Designing a nanobody against an acyl-CoA dehydrogenase

The target was an acyl-CoA dehydrogenase from a Myxococcales bacterium.

Target sequence: MIGRDTVTQKLAQVLGREAALELVARTMGEAGLETLNTPDDQLRFANALIPLGGLYEAVGRALKIQAILNGGSDDANASRA

Starting nanobody, numbered sequentially along the chain: EVQLVESGGGLVQPGGSLRLSCAASGRTFSIAIMAWFRQAPGQEREFVAGILVAFDYTLYADSVRGRFTNSRDNSKNTLYLQMNSLRAEDTAVYYCAAMLPPTSPSAEAPEDYNYWGQGTLVTVSS

Predicted starting complex, target first:
Amino acid sequence: MIGRDTVTQKLAQVLGREAALELVARTMGEAGLETLNTPDDQLRFANALIPLGGLYEAVGRALKIQAILNGGSDDANASRA
Amino acid sequence: EVQLVESGGGLVQPGGSLRLSCAASGRTFSIAIMAWFRQAPGQEREFVAGILVAFDYTLYADSVRGRFTNSRDNSKNTLYLQMNSLRAEDTAVYYCAAMLPPTSPSAEAPEDYNYWGQGTLVTVSS
Repeated sequence: MIGRDTVTQKLAQVLGREAALELVARTMGEAGLETLNTPDDQLRFANALIPLGGLYEAVGRALKIQAILNGGSDDANASRA
Repeated sequence: EVQLVESGGGLVQPGGSLRLSCAASGRTFSIAIMAWFRQAPGQEREFVAGILVAFDYTLYADSVRGRFTNSRDNSKNTLYLQMNSLRAEDTAVYYCAAMLPPTSPSAEAPEDYNYWGQGTLVTVSS
């Protein structure tokens, strides 16, 4: 199950709790997300992390892989039309 | 209080393979990142590969991508580095390292890692 709390807990294991809470809130706001309850939500969240580089890119790519495996649609595929 | 013990180093010919192990013990559930670094004579420690433990996701330095593979045994606190297609420039002492949160930096900076193993020597020579 992917949700905001689960993503935040995983990020906290890397960044610490305060930084994880701030990153999740900022990234959801920038991606226009109200929830992280679906694979598509998680994919949009992940795609917003990747350009930040460093550990944020790594976390974003890990989350992207999980989201795609759970049925999320990659934005690159959506643009092929 | 994390203990890291490397093993698996040795002498190998160019093109050969070696598998390194890093056994972790102690408070291992708090580890954010486990990584391999290497240090050749006269050089600074260089990031080789790391794993984001919570995500089970591996990062590789460009110089080893496609040749080296990180893996973990989920039932053990052991990180493995499979090294294939070895080259002379891979000769180095290889170190296992662990980083604890809340540090939010690059995985590649050795000064951010809290715990280090003793190192294991890999020599690639004909």

All structures and outcomes here were computed by prediction and scoring, and none was confirmed by experiment.

Round 1 introduced A32P into the nanobody's CDR1, and the modelled interface deteriorated sharply. Ala32 had only grazed Gln13 and Val14 of the target, yet with proline there the nanobody could no longer be placed reliably. Proline restricts the backbone and removes its amide hydrogen, so it may have distorted the loop. The starting sequence remained the working design.

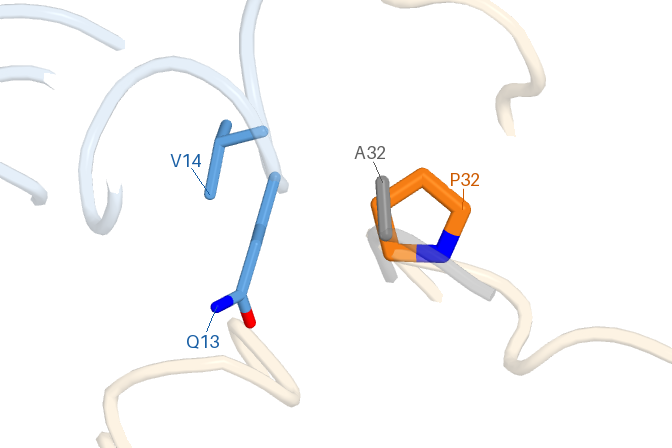
A32P beside target Gln13 and Val14, with the old side chain in gray, the new one in orange and the target's residues in blue. These views use one predicted model apiece and draw its polar contacts as dashes; the description keeps to bonds found in a majority of the models.

Round 2 combined L52F, Y57L and L59M in CDR2, giving a much poorer predicted binder. The nanobody's Leu52 had rested against target Ala58 and Val59, its Leu59 against Ala58, and its Tyr57 along Ala58, Arg61, Ala62 and Ile65. The variant had no dependable binding mode. Reshaping three side chains on one helix probably spoiled the fit, though their separate effects are unknown.

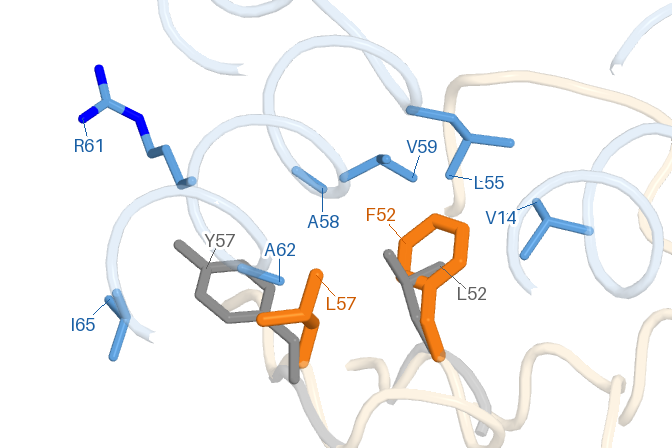
Y57L and L52F, overlaid on the earlier design's pose, near target Ala58, Val59, Arg61, Ala62 and Ile65.

In round 3, I33Y and F55M together were far inferior by the score. Ile33 of CDR1 had touched the target's Leu55, while Phe55 of CDR2 had nestled among target Lys10, Leu11, Val14, Val59, Ala62 and Leu63. No convincing complex emerged. Flexible methionine may fill that largely nonpolar site less well than a flat ring, or the bulky tyrosine may have crowded the interface.

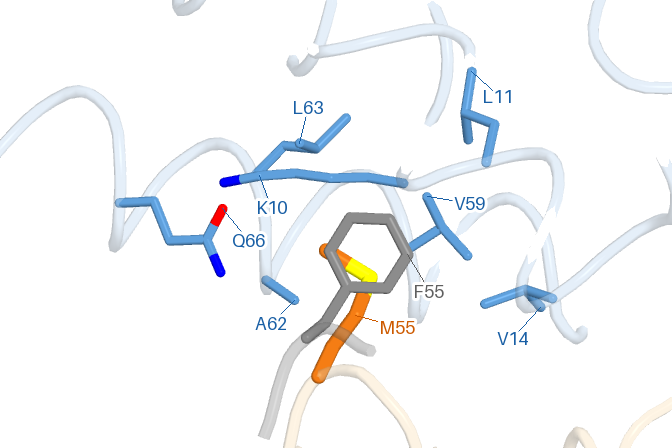
F55M among target Lys10, Leu11, Val14, Val59, Ala62 and Leu63.

Round 4 tried A32G, which made a poorer predicted binder. The light contact of the nanobody's Ala32 with target Gln13 and Val14 gave way to an uncertain placement. Glycine loosens a backbone whereas proline constrains it, so the two results suggest that alanine mattered through the shape of CDR1.

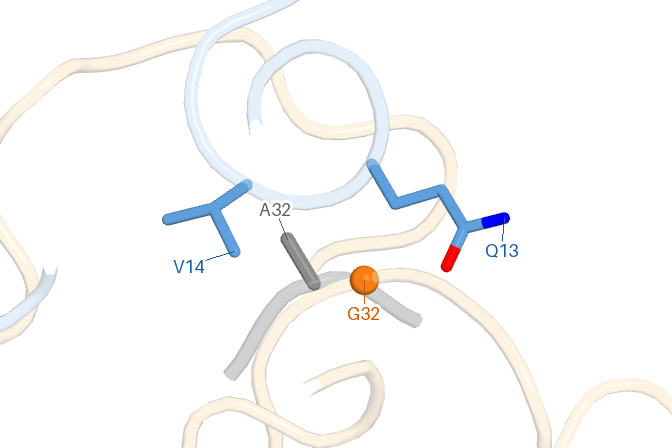
A32G beside target Gln13 and Val14.

With A54Y, F55I and S104R in round 5, the modelled interface deteriorated severely. In CDR2, Ala54 had lain against target Gln13, next to the broadly engaged Phe55, while Ser104 in CDR3 had no lasting contact. The variant could not be docked with confidence. Losing the phenylalanine ring is a plausible cause, but so is either large new side chain.

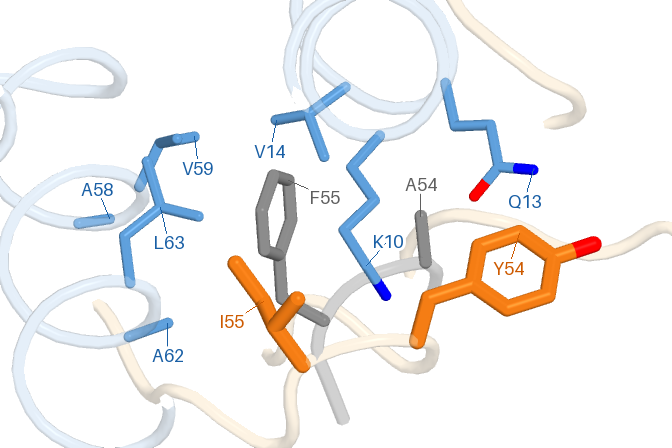
F55I and A54Y near target Lys10, Gln13, Val14, Val59, Ala62 and Leu63.

Round 6 made the single mutation I33L, and the score was essentially unchanged. Leucine merely brushed the target's Leu55, which isoleucine had pressed against. Meanwhile, the nanobody's Leu52 gained target Val14 and its Phe55 lost target Leu11. The position seemed to tolerate a hydrophobic residue of equal size, but the working design kept isoleucine.

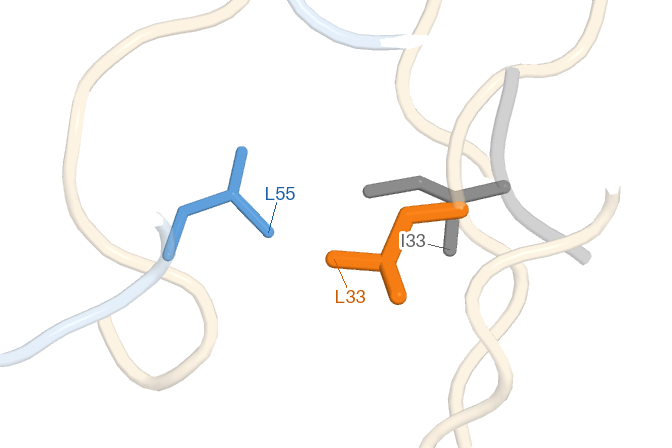
I33L beside target Leu55.

S104W, in round 7, produced a far poorer predicted binder. The nanobody's Ser104 had made no stable contact, and with tryptophan the whole binding mode became uncertain. No lost contact of the serine explains this. The large indole may have found too little room or changed the fold of CDR3.

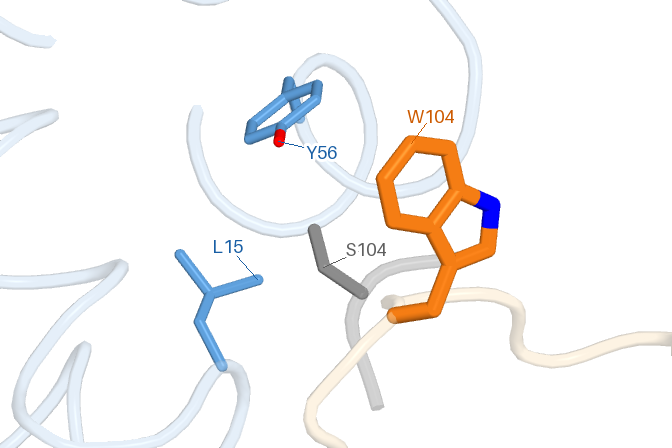
S104W with target Leu15 and Tyr56.

Round 8 placed A107Y in CDR3, and the modelled interface improved. Alanine had scarcely reached the target's Leu55, whereas tyrosine lay against both Gly54 and Leu55. A ring can cover the exposed backbone at a glycine while meeting a neighbouring leucine, which probably helped here.

Other CDR3 residues joined in: Pro102 met target Leu55, Pro105 met Tyr56, and Pro101 exchanged Gln13 for Leu15. In CDR2, Phe55 lost target Leu11 and Tyr57 lost Ala58. The A107Y variant became the working design.

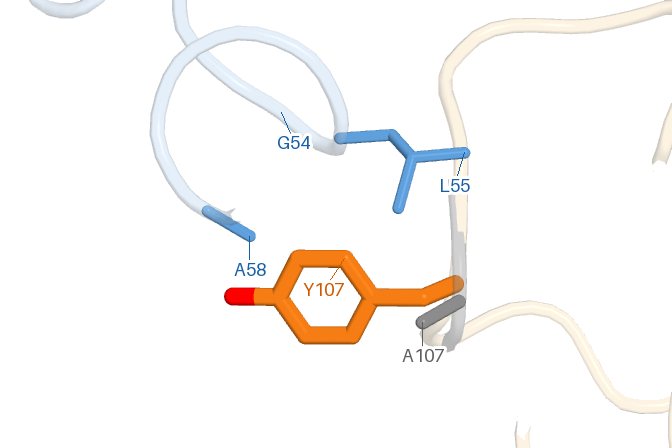
A107Y with target Gly54, Leu55 and Ala58.

Round 9 paired Y57R with P101F and was much inferior by the score. The nanobody's Tyr57 had covered target Arg61, Ala62 and Ile65, and its Pro101 had contacted Val14, Leu15 and Gly16. No reliable arrangement survived. The new arginine could have been repelled by target Arg61, and replacing proline could have loosened CDR3, but the round did not separate these possibilities.

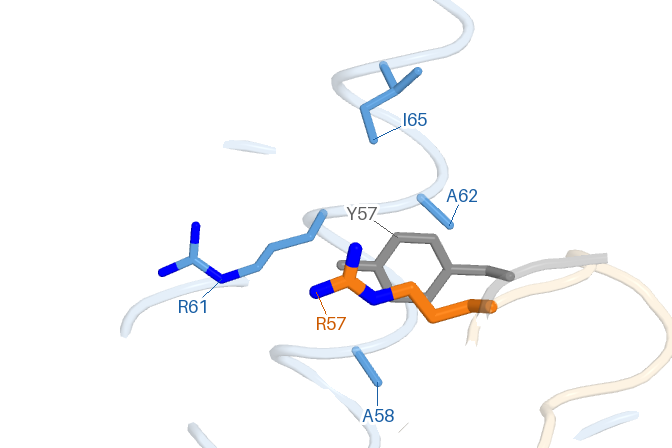
Y57R near target Ala58, Arg61, Ala62 and Ile65.

Round 10 brought in A54V and T103V, yielding a better predicted binder. In CDR2, Ala54 had touched target Gln13 and made a backbone hydrogen bond to Lys10. Valine lacked that bond but packed against both residues. In CDR3, Thr103 had had no persistent partner, whereas Val103 contacted target Val14 and Leu55 and formed a main-chain hydrogen bond with Val14.

Valine resembles threonine in shape but has a methyl in place of the hydroxyl, which should suit these nonpolar neighbours. Nearby, the nanobody's Pro101 returned to target Gln13, its Pro102 moved from Leu55 to Leu15, and its Tyr57 regained Ala58. Both mutations were carried forward, their individual shares in the gain unresolved.

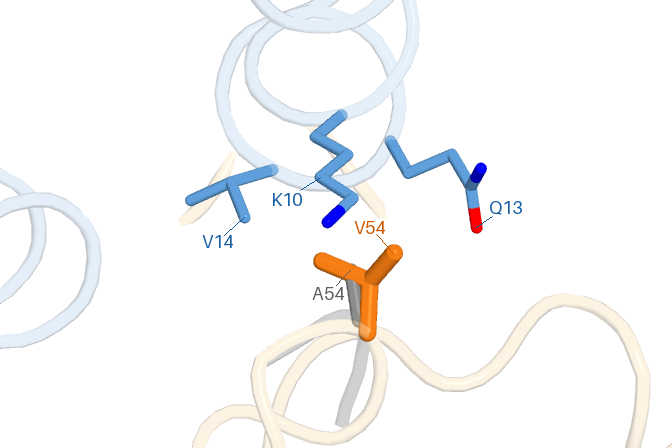
A54V with target Lys10, Gln13 and Val14.

In round 11, F29S, P105D and A109P made the design superior by the score. Nanobody positions 29 and 109 had no regular contact before or after. Pro105 had only skimmed the target's Leu55, but Asp105 joined it through a hydrogen bond between the two backbones. Removing proline's ring may have freed the main chain to make that bond, so the result need not reflect aspartate's charge. The nanobody's Leu52 and Pro101 also picked up target Val14 as its Phe55 let go. All three mutations entered the working design, with none tested alone.

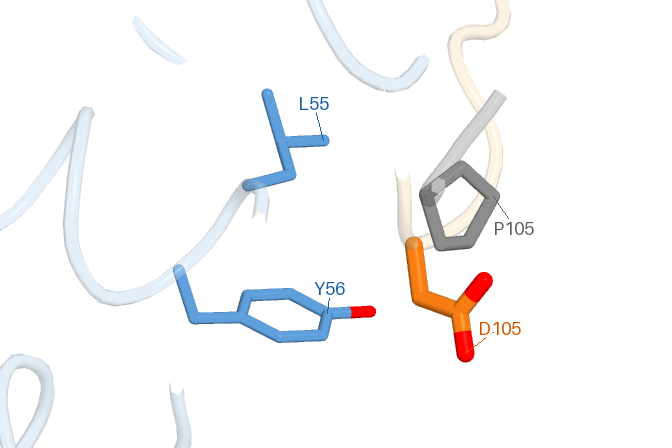
P105D beside target Leu55 and Tyr56.

Round 12 tested L52F, Y57F and V103M, and the modelled interface deteriorated greatly. The nanobody's Leu52 and Val103 had both contacted target Val14, while its Tyr57 ran along the helix from Ala58 to Ile65. The variant found no well-defined position. Although all three replacements were hydrophobic, two added bulk around Val14 and may have overfilled the space. The effect of losing the tyrosine hydroxyl could not be isolated.

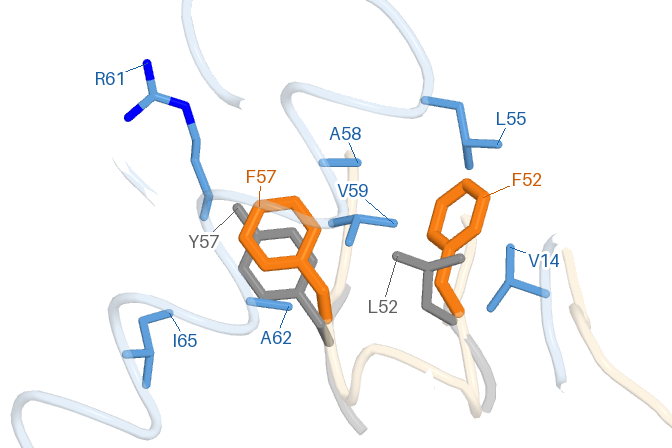
Y57F and L52F, overlaid on the earlier design's pose, near target Val14, Ala58, Val59, Arg61, Ala62 and Ile65.

F55S alone, in round 13, gave a much poorer predicted binder. The nanobody's Phe55 had bridged two target helices, touching Lys10 on one and Val59, Ala62 and Leu63 on the other. With serine, no trustworthy complex was predicted. A small polar side chain would leave this hydrophobic surface uncovered, and the single mutation gave direct support to the ring's role as an anchor.

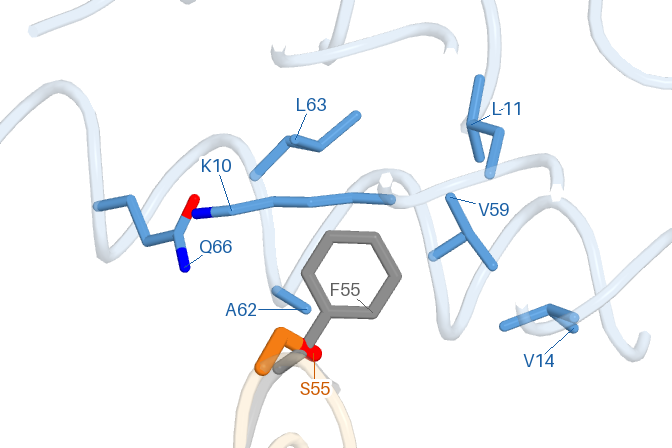
F55S, overlaid on the earlier design's pose, among target Lys10, Val14, Val59, Ala62 and Leu63.

Round 14 changed CDR3 with P101L, S104T and Y107F, and the result was far inferior by the score. Leu101 contacted target Leu15 instead of proline's partners, Gln13 and Val14. Thr104 grazed target Leu55 as serine had, and Phe107 kept Leu55 while adding Gly54. More tellingly, the unchanged Val103 lost both its packing and its backbone bond with target Val14. The loop had apparently shifted, perhaps for want of the proline, and new contacts from the nanobody's Pro102 and Phe55 did not compensate.

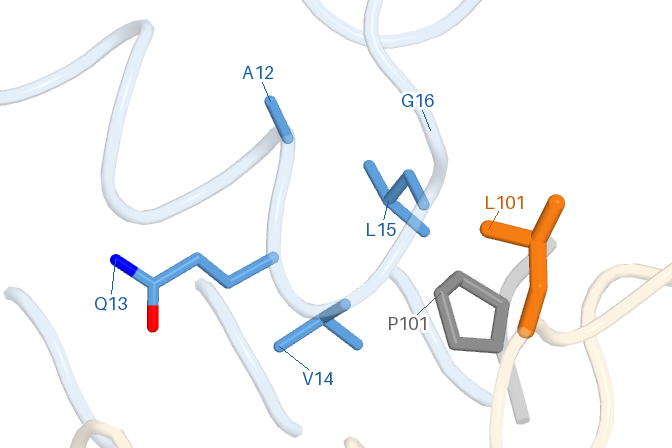
P101L beside target Ala12, Gln13, Val14, Leu15 and Gly16.

After V103E in round 15, the modelled interface deteriorated markedly. Glutamate kept neither valine's packing against target Val14 and Leu55 nor its backbone bond to Val14. The nanobody's Asp105 also lost its bond to Leu55, although its Tyr107 reached target Glu18 and its Pro110 reached Leu15. Burying a charge between nonpolar side chains is costly, which probably drove the rearrangement.

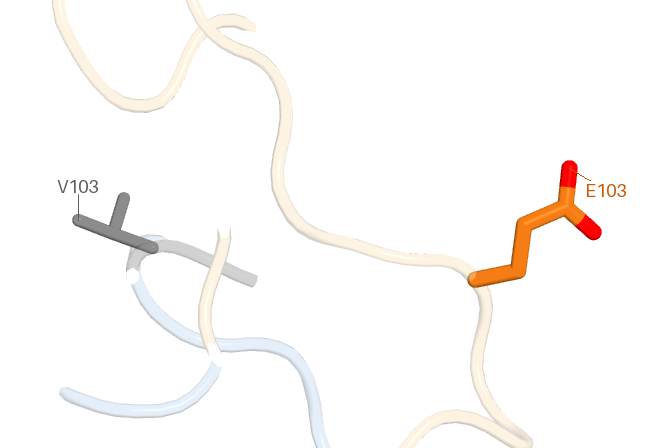
V103E, with the earlier binder overlaid on the new pose and no target residues drawn.

Round 16 joined V54G to D105N and made a considerably poorer predicted binder. The nanobody's Gly54 traded valine's packing on target Lys10 and Gln13 for a backbone hydrogen bond to Lys10. Asn105 retained the main-chain bond with target Leu55, added hydrogen bonds to the backbone of Leu55 and Tyr56, and packed against Tyr56. These extra bonds did not translate into a better score. Lost packing or greater flexibility at position 54 may have outweighed them, though removing aspartate's charge could also have mattered.

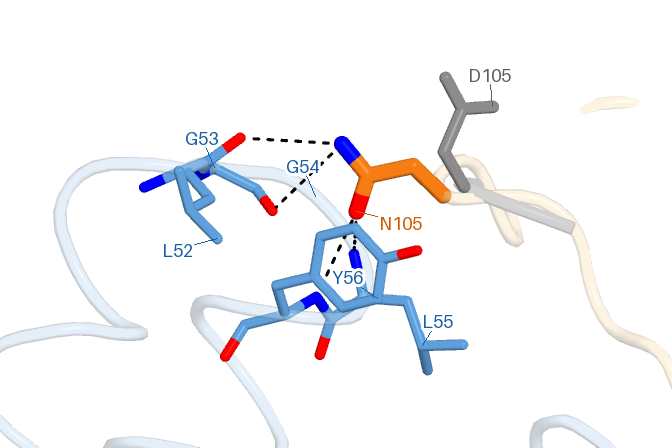
D105N near target Leu52, Gly53, Gly54, Leu55 and Tyr56.

Round 17 tried V103N, which proved greatly inferior by the score. Asparagine held none of valine's contacts with target Val14 and Leu55. The nanobody's Leu52 and Pro101 also came away from Val14, and its Tyr57 from Ala58. Since threonine, glutamate and asparagine all failed to engage here, the site appeared to disfavor polarity even without a charge.

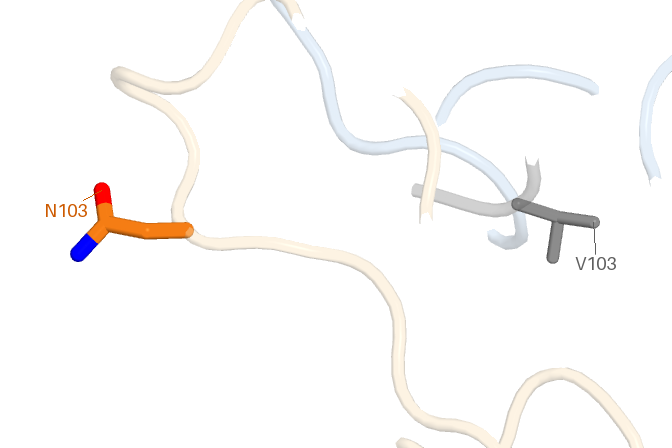
V103N, with the earlier binder overlaid on the new pose and no target residues drawn.

In round 18, L52R and F55L caused the modelled interface to deteriorate steeply. The nanobody's Leu52 had sat against target Val14, Ala58 and Val59, adjoining the site filled by its Phe55. The predicted placement became unreliable. Arginine would bring a charge into this nonpolar patch and leucine would cover less of it than phenylalanine, so either could have been responsible.

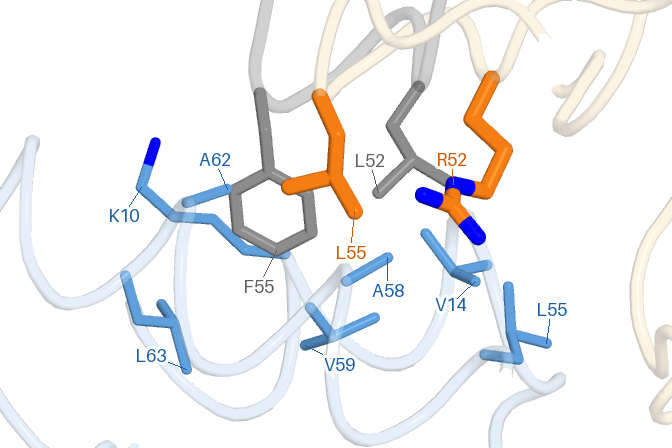
F55L and L52R among target Lys10, Val14, Ala58, Val59, Ala62 and Leu63.

Round 19 combined L52F with V103F, and the variant was a far poorer predicted binder. The nanobody's Leu52 had met target Val14, Ala58 and Val59, and its Val103 had met Val14 and Leu55. With two rings in their place, no credible docking remained, probably because of crowding. Every variant containing L52F had fared badly, but each also carried other mutations.

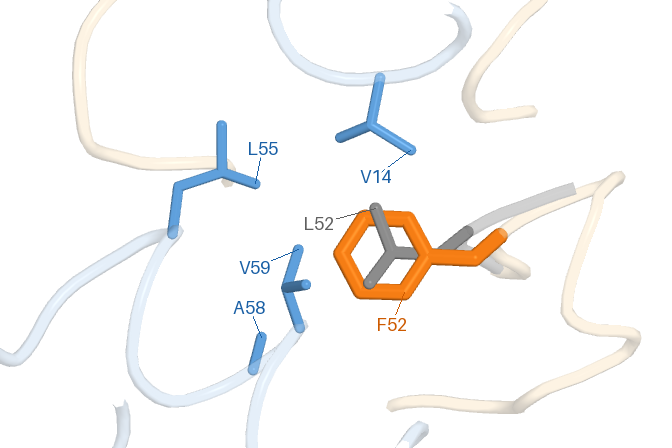
L52F near target Val14, Leu55, Ala58 and Val59.

The best design was therefore the one from round 11, carrying F29S, A54V, T103V, P105D, A107Y and A109P. It was far superior to the start by the score, and its interface was predicted with confidence.

Final sequence: EVQLVESGGGLVQPGGSLRLSCAASGRTSSIAIMAWFRQAPGQEREFVAGILVVFDYTLYADSVRGRFTNSRDNSKNTLYLQMNSLRAEDTAVYYCAAMLPPVSDSYEPPEDYNYWGQGTLVTVSS

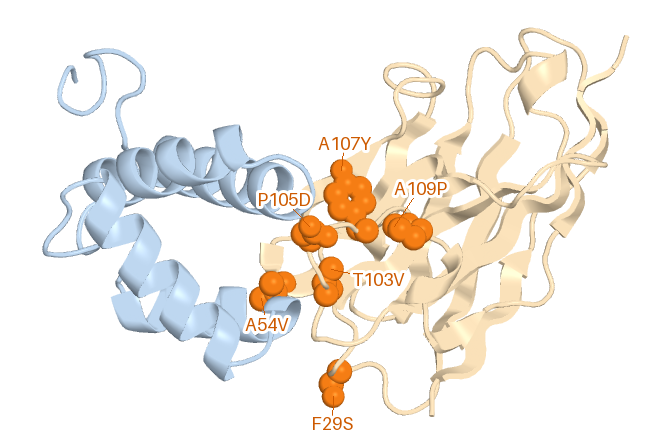
The final complex, with the target in pale blue, the nanobody in pale orange and side chains that differ from the start as orange spheres.

Against this target, the predictions favored close nonpolar packing by two loops. In CDR2, they favored the aromatic Phe55 against target Lys10, Val59, Ala62 and Leu63. Around it, the best design had aliphatic Leu52 on target Val14, Ala58 and Val59, compact Val54 on Lys10 and Gln13, and the Tyr57 ring along Ala58, Arg61, Ala62 and Ile65.

In CDR3, they favored a small hydrophobic valine at 103 against target Val14 and Leu55, and a tyrosine at 107 over Leu55. Pro101 and Pro102 covered target Gln13 to Leu15, while the backbones of Val103 and Asp105 bonded to target Val14 and Leu55, respectively.

The clearest things to avoid in the nanobody were polar or charged residues at 103, serine at 55, tryptophan at 104, and proline or glycine at 32. Combinations that enlarged Leu52 or replaced Tyr57 or Pro101 also scored poorly, with less certainty about the cause. Overall, the predictions favored side chains of fitting size and polarity over extra bulk or extra hydrogen bonds alone.